# Nanobody substitutions against an SPF27 family protein

The target was a pre-mRNA-splicing factor SPF27 family protein from Alkalimarinus.

Target sequence: MTTLHDELKSVSDAIKQQRDEINLQLHLAKGEVKDDLEDLEEKWRQLMDKMSEISQEAESAGRDILESAKELGTQIKEGYERIKAKI

Starting nanobody, numbered sequentially along the chain: QVQLQESGGGLVQPGGSLRLSCAASGFTFSDYRMRWYRQAPGEEREFVAFISSSGRRTNYADSVKGRFTISRDNGKNTLYLQMNSLKPEDTAVYFCVAGLGFEPESWGQGTQVTVSS

All structures and binding effects described here were predicted by computation, and none was measured in an experiment.

## Trial 1: R35E and S54K

Binder Arg35, in CDR1, formed a salt bridge with target Glu42 but lay near the like-charged target Arg45. Ser54, in CDR2, hydrogen-bonded to target Asp35. Against the starting design, predicted binding was a tie, so the start remained the current lead.

The binder's Glu35 now faced the target's negative Glu42, while Lys54 packed on target Asp35 and bonded to it through the backbone. Gains and losses may have cancelled.

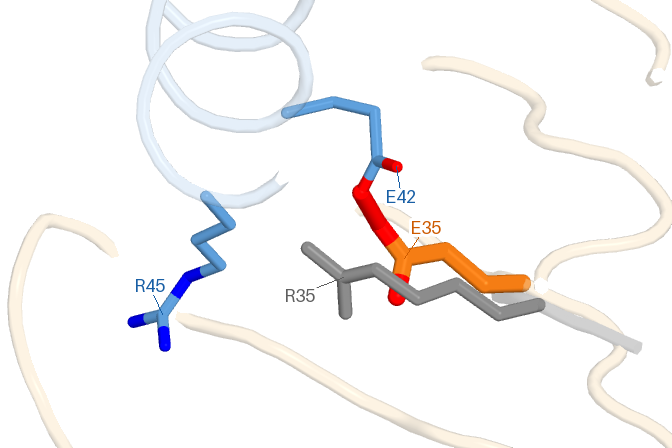
R35E beside target Glu42 and Arg45, with the old side chain gray, the new one orange and target residues blue. These views use one predicted model apiece and draw its polar contacts as dashes; some don't hold up in repeat predictions, and the text doesn't count them.

## Trial 2: R33A and P104D

Binder Arg33 (CDR1) packed on target Glu38 and paired with its charge, while Pro104 (CDR3) had no steady contact. With both substitutions in place, predicted binding stayed level, and neither was kept.

Ala33 still packed on Glu38, and Asp104 found no partner. The salt bridge at position 33 therefore seemed dispensable.

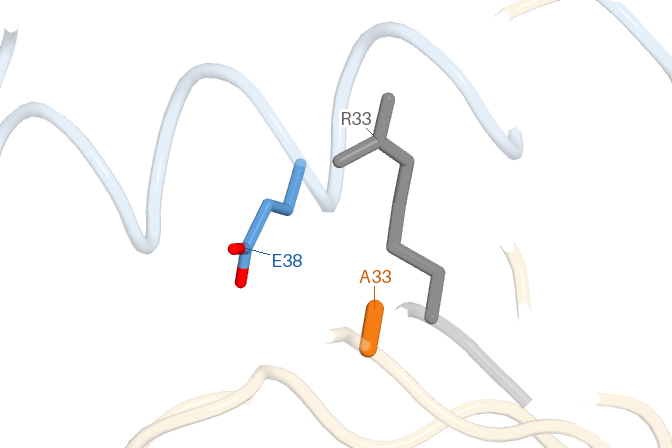
R33A beside target Glu38.

## Trial 3: F50Y, S53W and E105W

In CDR2, Phe50 packed on target Glu38 and Glu42, and Ser53 made both backbone and side-chain hydrogen bonds to Glu38. Glu105 (CDR3) had no stable partner. The three substitutions greatly weakened predicted binding and were discarded.

No reliable pose emerged. Tryptophan may have been too bulky for the serine's site, although no single cause could be isolated.

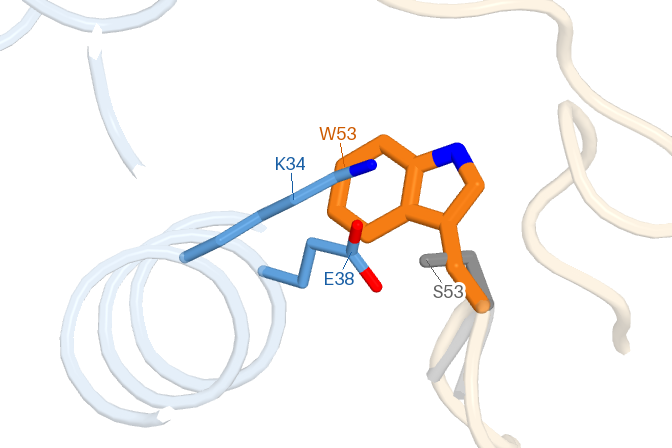
S53W laid onto the earlier design's pose, with target Lys34 and Glu38.

## Trial 4: R35D and F50I

These substitutions replaced the binder's arginine paired with target Glu42 and its ring lying on Glu38 and Glu42. As modeled, they appeared to impair binding, and the current lead stood.

The variant's placement was uncertain. Losing both a complementary charge and a flat packing surface around Glu42 was a possible explanation.

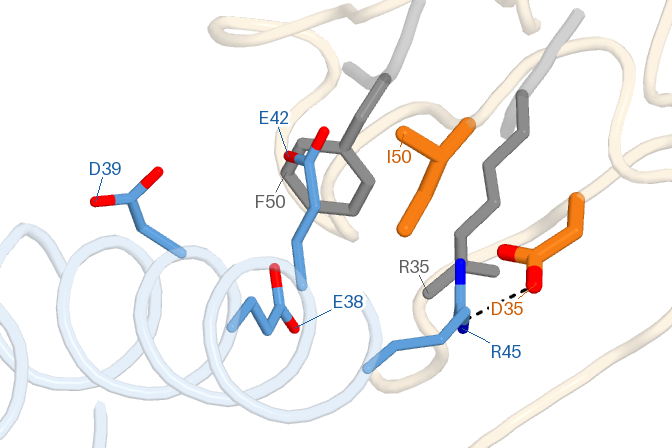
F50I and R35D with target Glu38, Asp39, Glu42 and Arg45.

## Trial 5: F50L and F102W

Binder Phe50 rested on target Glu38 and Glu42, and Phe102 (CDR3) on target Leu26 and Glu41. Had this pair been adopted, the target would have been held much more weakly, by prediction.

The complex could not be modeled with confidence. Both replacements were hydrophobic, so altered shape may have been the difficulty.

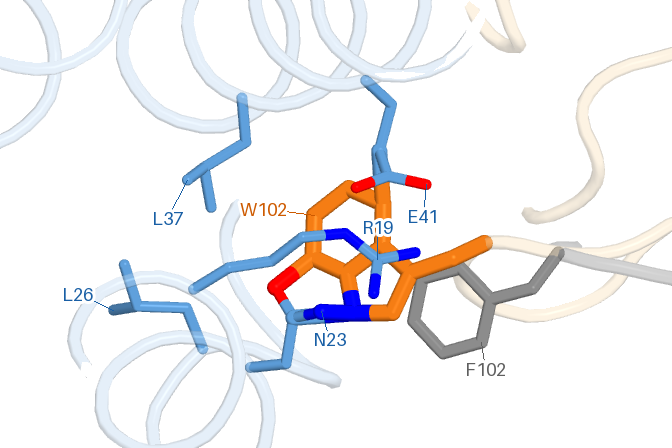
F102W with target Arg19, Asn23, Leu26, Leu37 and Glu41.

## Trial 6: S54G and F102H

Binder Ser54 bonded to target Asp35, and Phe102 packed on target Leu26 and Glu41. The predicted advantage went to the variant, which became the current lead.

Gly54 bonded to Asp35 through its backbone, binder Ser52 gained a hydrogen bond and packing there, and binder Arg56 reached target Glu32. His102 had no steady contact, and binder Arg33 lost its salt bridge. Glycine may have let CDR2 settle closer, but the two substitutions were not separated.

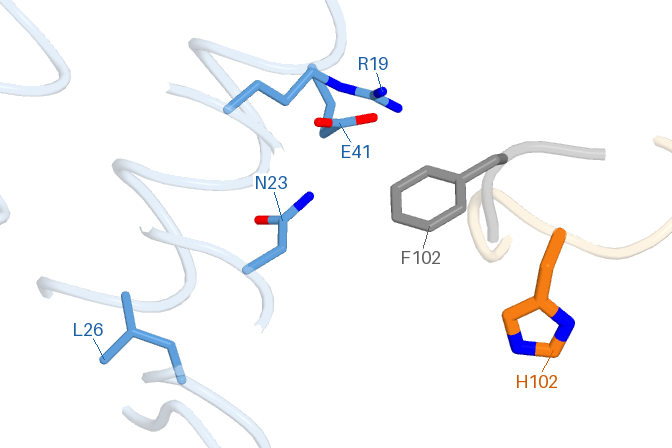
F102H with target Arg19, Asn23, Leu26 and Glu41.

## Trial 7: F50W and R57V

Binder Phe50 now covered target Glu38, Asp39 and Glu42. Arg57 (CDR2) packed on target Asp35 and Asp39 and formed a salt bridge with Asp36, though near target Arg82. With these substitutions, predicted binding fell sharply, and both were dropped.

No dependable pose was found. Valine lacked arginine's reach and charge, and the larger ring may have fitted poorly.

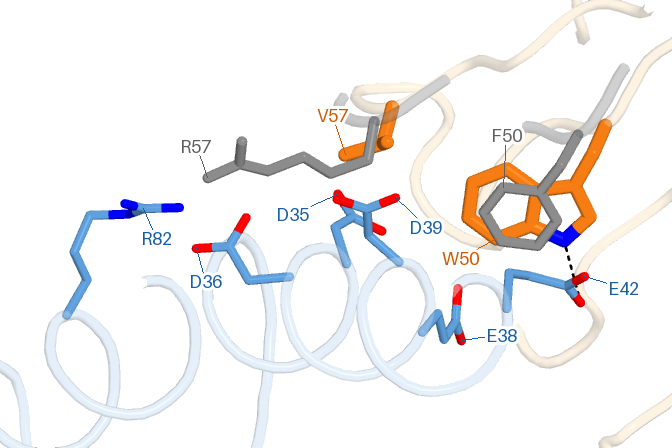
R57V and F50W with target Asp35, Asp36, Glu38, Asp39 and Glu42.

## Trial 8: L100Y

Binder Leu100, in CDR3, made no lasting contact with the target. Tyrosine left predicted binding essentially as it was, and the current lead was retained.

Tyr100 only grazed target Lys34, while binder Asp31 gained a backbone hydrogen bond to that lysine and binder Arg33 approached the like-charged target Arg45. These changes apparently brought no net benefit.

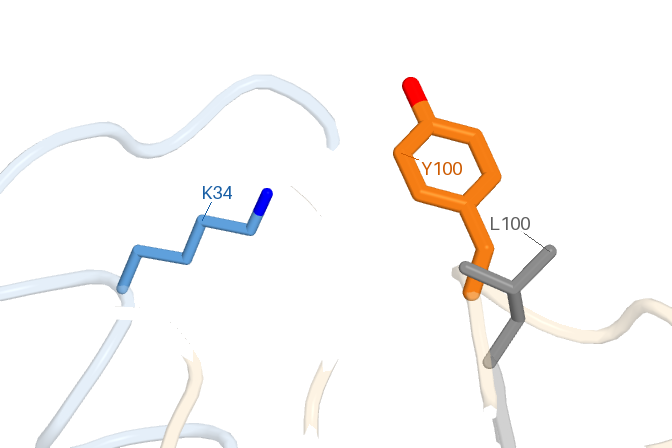
L100Y beside target Lys34.

## Trial 9: S53E and N59S

Binder Ser53 bonded to target Glu38, and Asn59 (CDR2) to target Gln46. The modeled pair appeared to impair binding severely and was rejected.

The binding pose was unresolved. Glutamate would have brought a longer, negative side chain against Glu38, while the shorter residue at 59 may also have contributed.

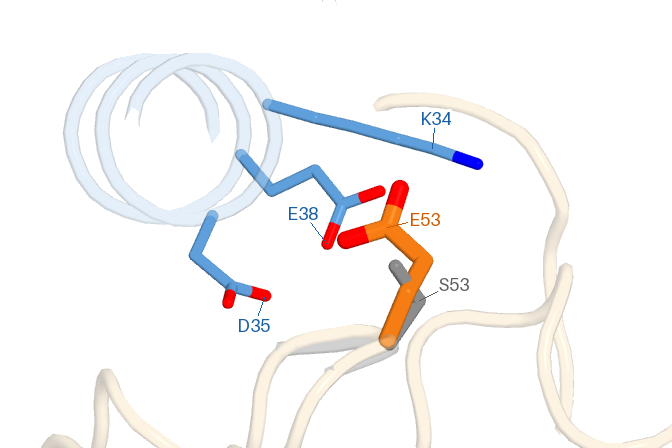
S53E laid onto the earlier design's pose, with target Lys34, Asp35 and Glu38.

## Trial 10: R33F, G101Y and E105Y

Binder Arg33 packed on target Glu38, Gly101 (CDR3) had no steady contact, and Glu105 now formed a salt bridge with target Arg45. With all three substitutions, the target was predicted to be held more tightly, and the variant became the current lead.

Phe33 kept the Glu38 packing, while Tyr105 lost the salt bridge. Tyr101 packed on target Asn23, Leu26 and Glu41 and hydrogen-bonded to Asn23. Binder Asn59 switched its bond from target Gln46 to Glu42. The ring added at 101 offered a plausible explanation, though it was never tested alone.

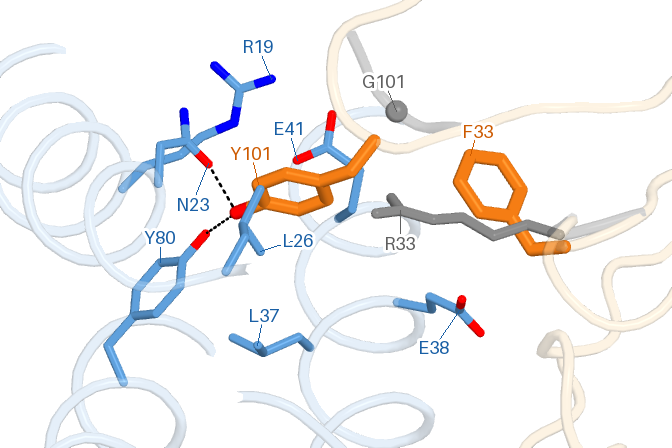
G101Y and R33F, with the old binder laid onto the new pose, near target Asn23, Leu26, Glu38 and Glu41.

## Trial 11: F50L and R57D

Binder Phe50 and Arg57 together covered the acidic target stretch from Asp35 to Glu42. The computed comparison strongly favored the current lead, which stayed.

The variant had no trustworthy pose. Asp57 would have placed a negative charge among three target aspartates, probably compounding the loss of the ring.

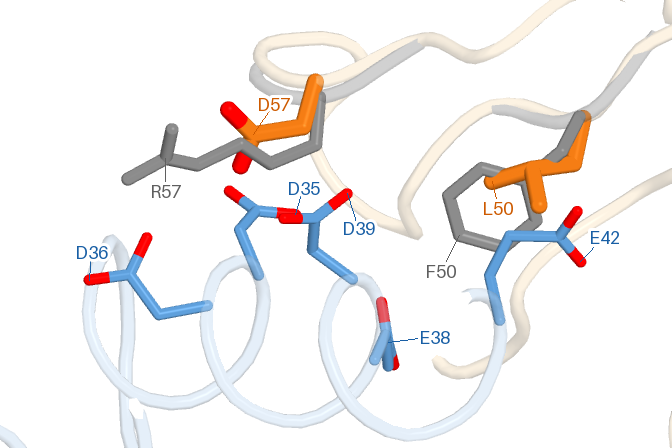
R57D and F50L laid onto the earlier design's pose, with target Asp35, Asp36, Glu38, Asp39 and Glu42.

## Trial 12: S53R and H102W

Binder Ser53 held target Glu38, and His102 now packed on and bonded to target Asn23. With these substitutions, predicted binding dropped steeply, so neither was carried forward.

No convincing complex formed. Arginine complemented Glu38 in charge but may have been too large, and tryptophan at 102 had now accompanied two large losses.

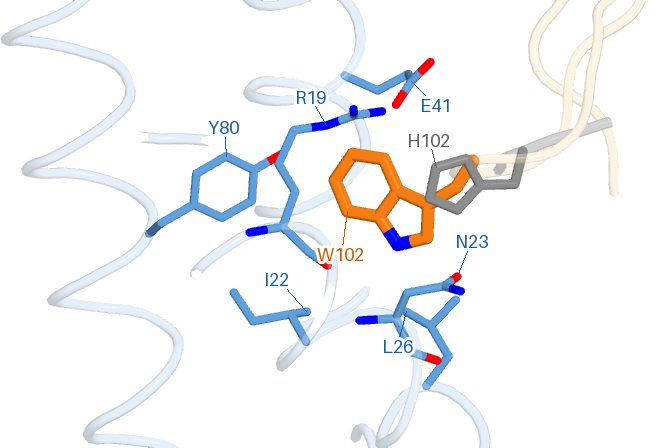
H102W with target Arg19, Ile22, Asn23, Leu26, Glu41 and Tyr80.

## Trial 13: F50Q and G54A

Binder Phe50 lay across target Glu38, Asp39 and Glu42, while the Gly54 backbone bonded to target Asp35. The substitutions weakened predicted binding and were set aside.

Gln50 traded that packing for a hydrogen bond to the Glu38 backbone, and Ala54 only brushed Asp35. Binder Arg35 and framework Phe47 lost their contacts with Glu42, and binder Ser52 its bond to Asp35. New contacts from binder Phe33 and Arg57 apparently did not compensate.

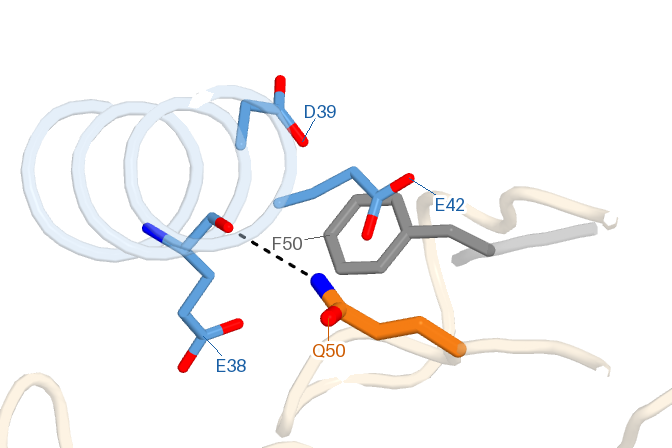
F50Q with target Glu38, Asp39 and Glu42.

## Trial 14: F33L and L100Y

Binder Phe33 packed on target Glu38, and Leu100 had no steady partner. In the model, the pair appeared to enhance binding, and both entered the current lead.

Leu33 preserved the packing, Tyr100 made no stable contact, and binder Arg57 gained a salt bridge with target Asp39. Since L100Y alone had been neutral, leucine may have fitted better at 33, but that earlier test used a different background.

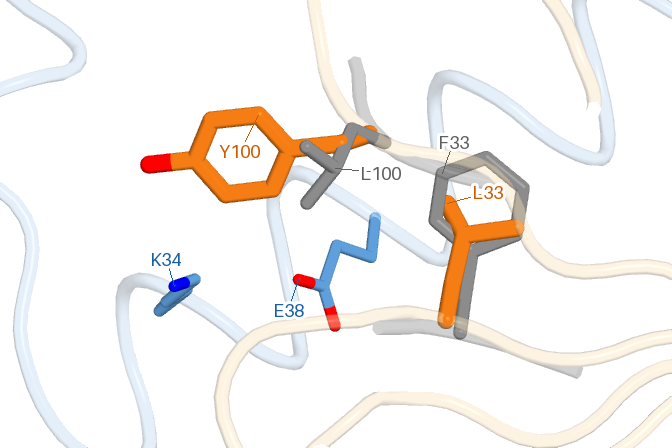
F33L and L100Y with target Lys34 and Glu38.

## Trial 15: R56N and N59S

Binder Arg56 (CDR2) packed on target Glu32 and Asp35, forming a salt bridge with the latter. Asn59 packed on and bonded to target Glu42. The variant was predicted to hold the target far more weakly and was not adopted.

Asn56 made only a hydrogen bond to Asp35. Ser59 still touched Glu42 but bonded to target Gln46, and binder Arg57 lost its Asp39 salt bridge. Reduced charge pairing was a likely cause, although N59S had also featured in an earlier large loss.

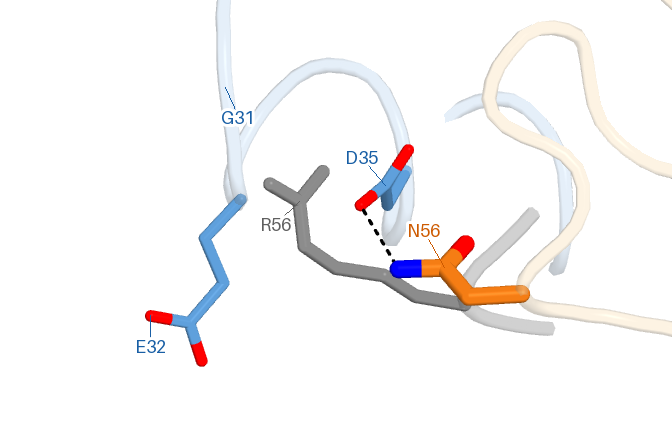
R56N with target Gly31, Glu32 and Asp35.

## Trial 16: G99F

Binder Gly99, in CDR3, had no steady target contact. Compared with the current lead, phenylalanine gained the predicted advantage and was kept.

Phe99 made no steady contact either. However, binder Tyr101 left target Asn23, bonded to the backbone of target Leu26 and added packing on Glu38. The benefit was therefore probably indirect, perhaps through reshaping or stiffening the loop.

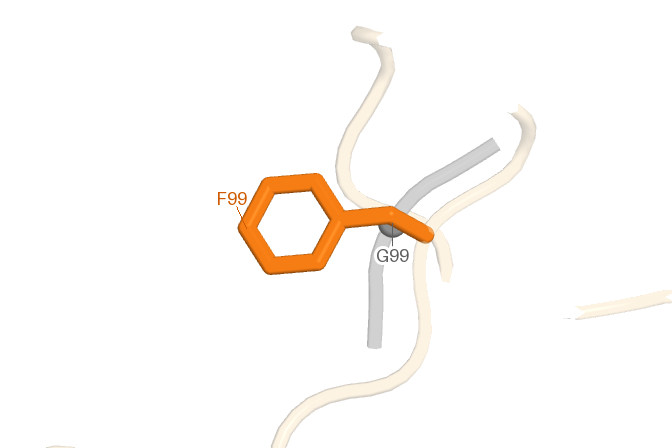
G99F, with no target residue close enough to be drawn.

## Trial 17: D31E, L33N and R35D

In CDR1, Asp31 made a backbone hydrogen bond to target Lys34, Leu33 packed on target Glu38, and Arg35 paired with target Glu42. With the three substitutions in place, predicted binding fell heavily, and the current lead remained.

The pose became unreliable. Polar asparagine and a reversed charge may both have hurt, though charge alone was an incomplete explanation, since R35E had been tolerated alongside S54K.

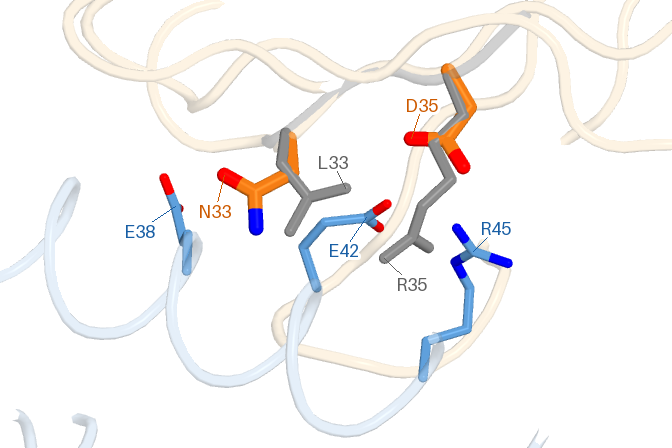
R35D and L33N laid onto the earlier design's pose, with target Glu38, Glu42 and Arg45.

## Trial 18: R35Q

Binder Arg35 still bridged to target Glu42 while lying near target Arg45. Glutamine weakened predicted binding and was not retained.

Gln35 scarcely reached Glu42, and binder Asn59 lost its packing there. In this background, the salt bridge apparently outweighed any repulsion from Arg45.

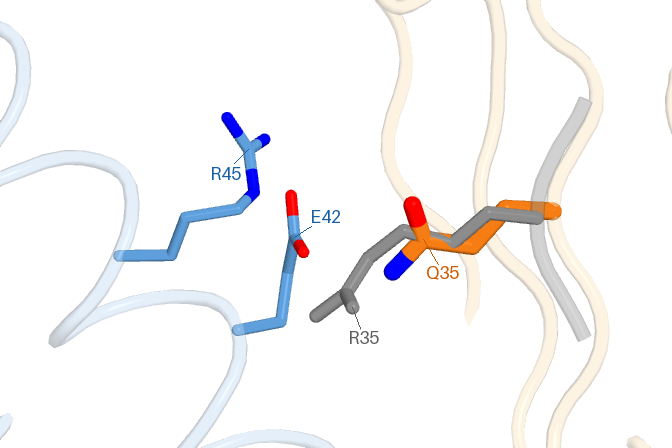
R35Q with target Glu42 and Arg45.

## Trial 19: S53K and R57N

Binder Ser53 bonded to target Glu38, while Arg57 formed salt bridges with target Asp36 and Asp39. The modeled substitutions appeared to impair binding greatly, leaving the current lead unchanged.

No pose could be assigned confidently. Lysine may have crowded the serine's site, and neutral asparagine could not supply either salt bridge.

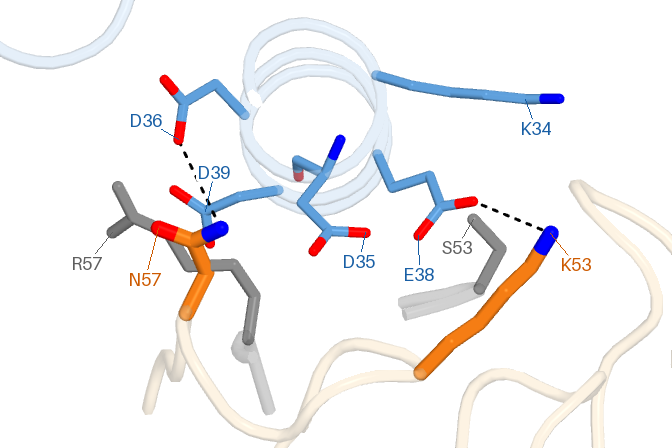
R57N and S53K with target Lys34, Asp35, Asp36, Glu38 and Asp39.

## The final design and the target's preferences

The best design came from trial 16 and carried R33L, S54G, G99F, L100Y, G101Y, F102H and E105Y. It had a confidently modeled interface and was predicted to bind far better than the start.

Final sequence: QVQLQESGGGLVQPGGSLRLSCAASGFTFSDYLMRWYRQAPGEEREFVAFISSGGRRTNYADSVKGRFTISRDNGKNTLYLQMNSLKPEDTAVYFCVAFYYHEPYSWGQGTQVTVSS

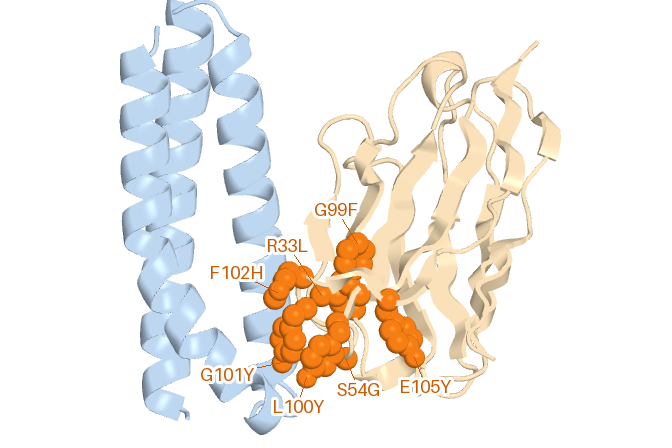
The final complex, with the target pale blue, the binder pale orange and side chains that differ from the start as orange spheres.

The predictions favored a binder that met the target's acidic helical face with long, positive side chains: Arg56 against target Glu32 and Asp35, Arg57 against Asp36 and Asp39, and Arg35 against Glu42. Between these, small binder residues Ser52, Ser53 and Gly54 supplied hydrogen bonds to target Asp35 and Glu38, while binder Asn59 bonded to Glu42.

Nonpolar packing complemented the charges. The favored binder had Leu33 on target Glu38, Phe50 across Glu38, Asp39 and Glu42, and Phe47 on Glu42 and Arg45. Its Tyr101 covered target Leu26, Leu37, Glu38 and Glu41, apparently helped indirectly by Phe99.

The predictions disfavored replacing binder Phe50, Arg56 or Arg57, enlarging Ser53 whatever the charge, shortening Asn59, and placing aspartate or glutamine at 35 or tryptophan at 102. Apart from R35Q, these warnings came from combined substitutions, so each residue's individual share remained uncertain.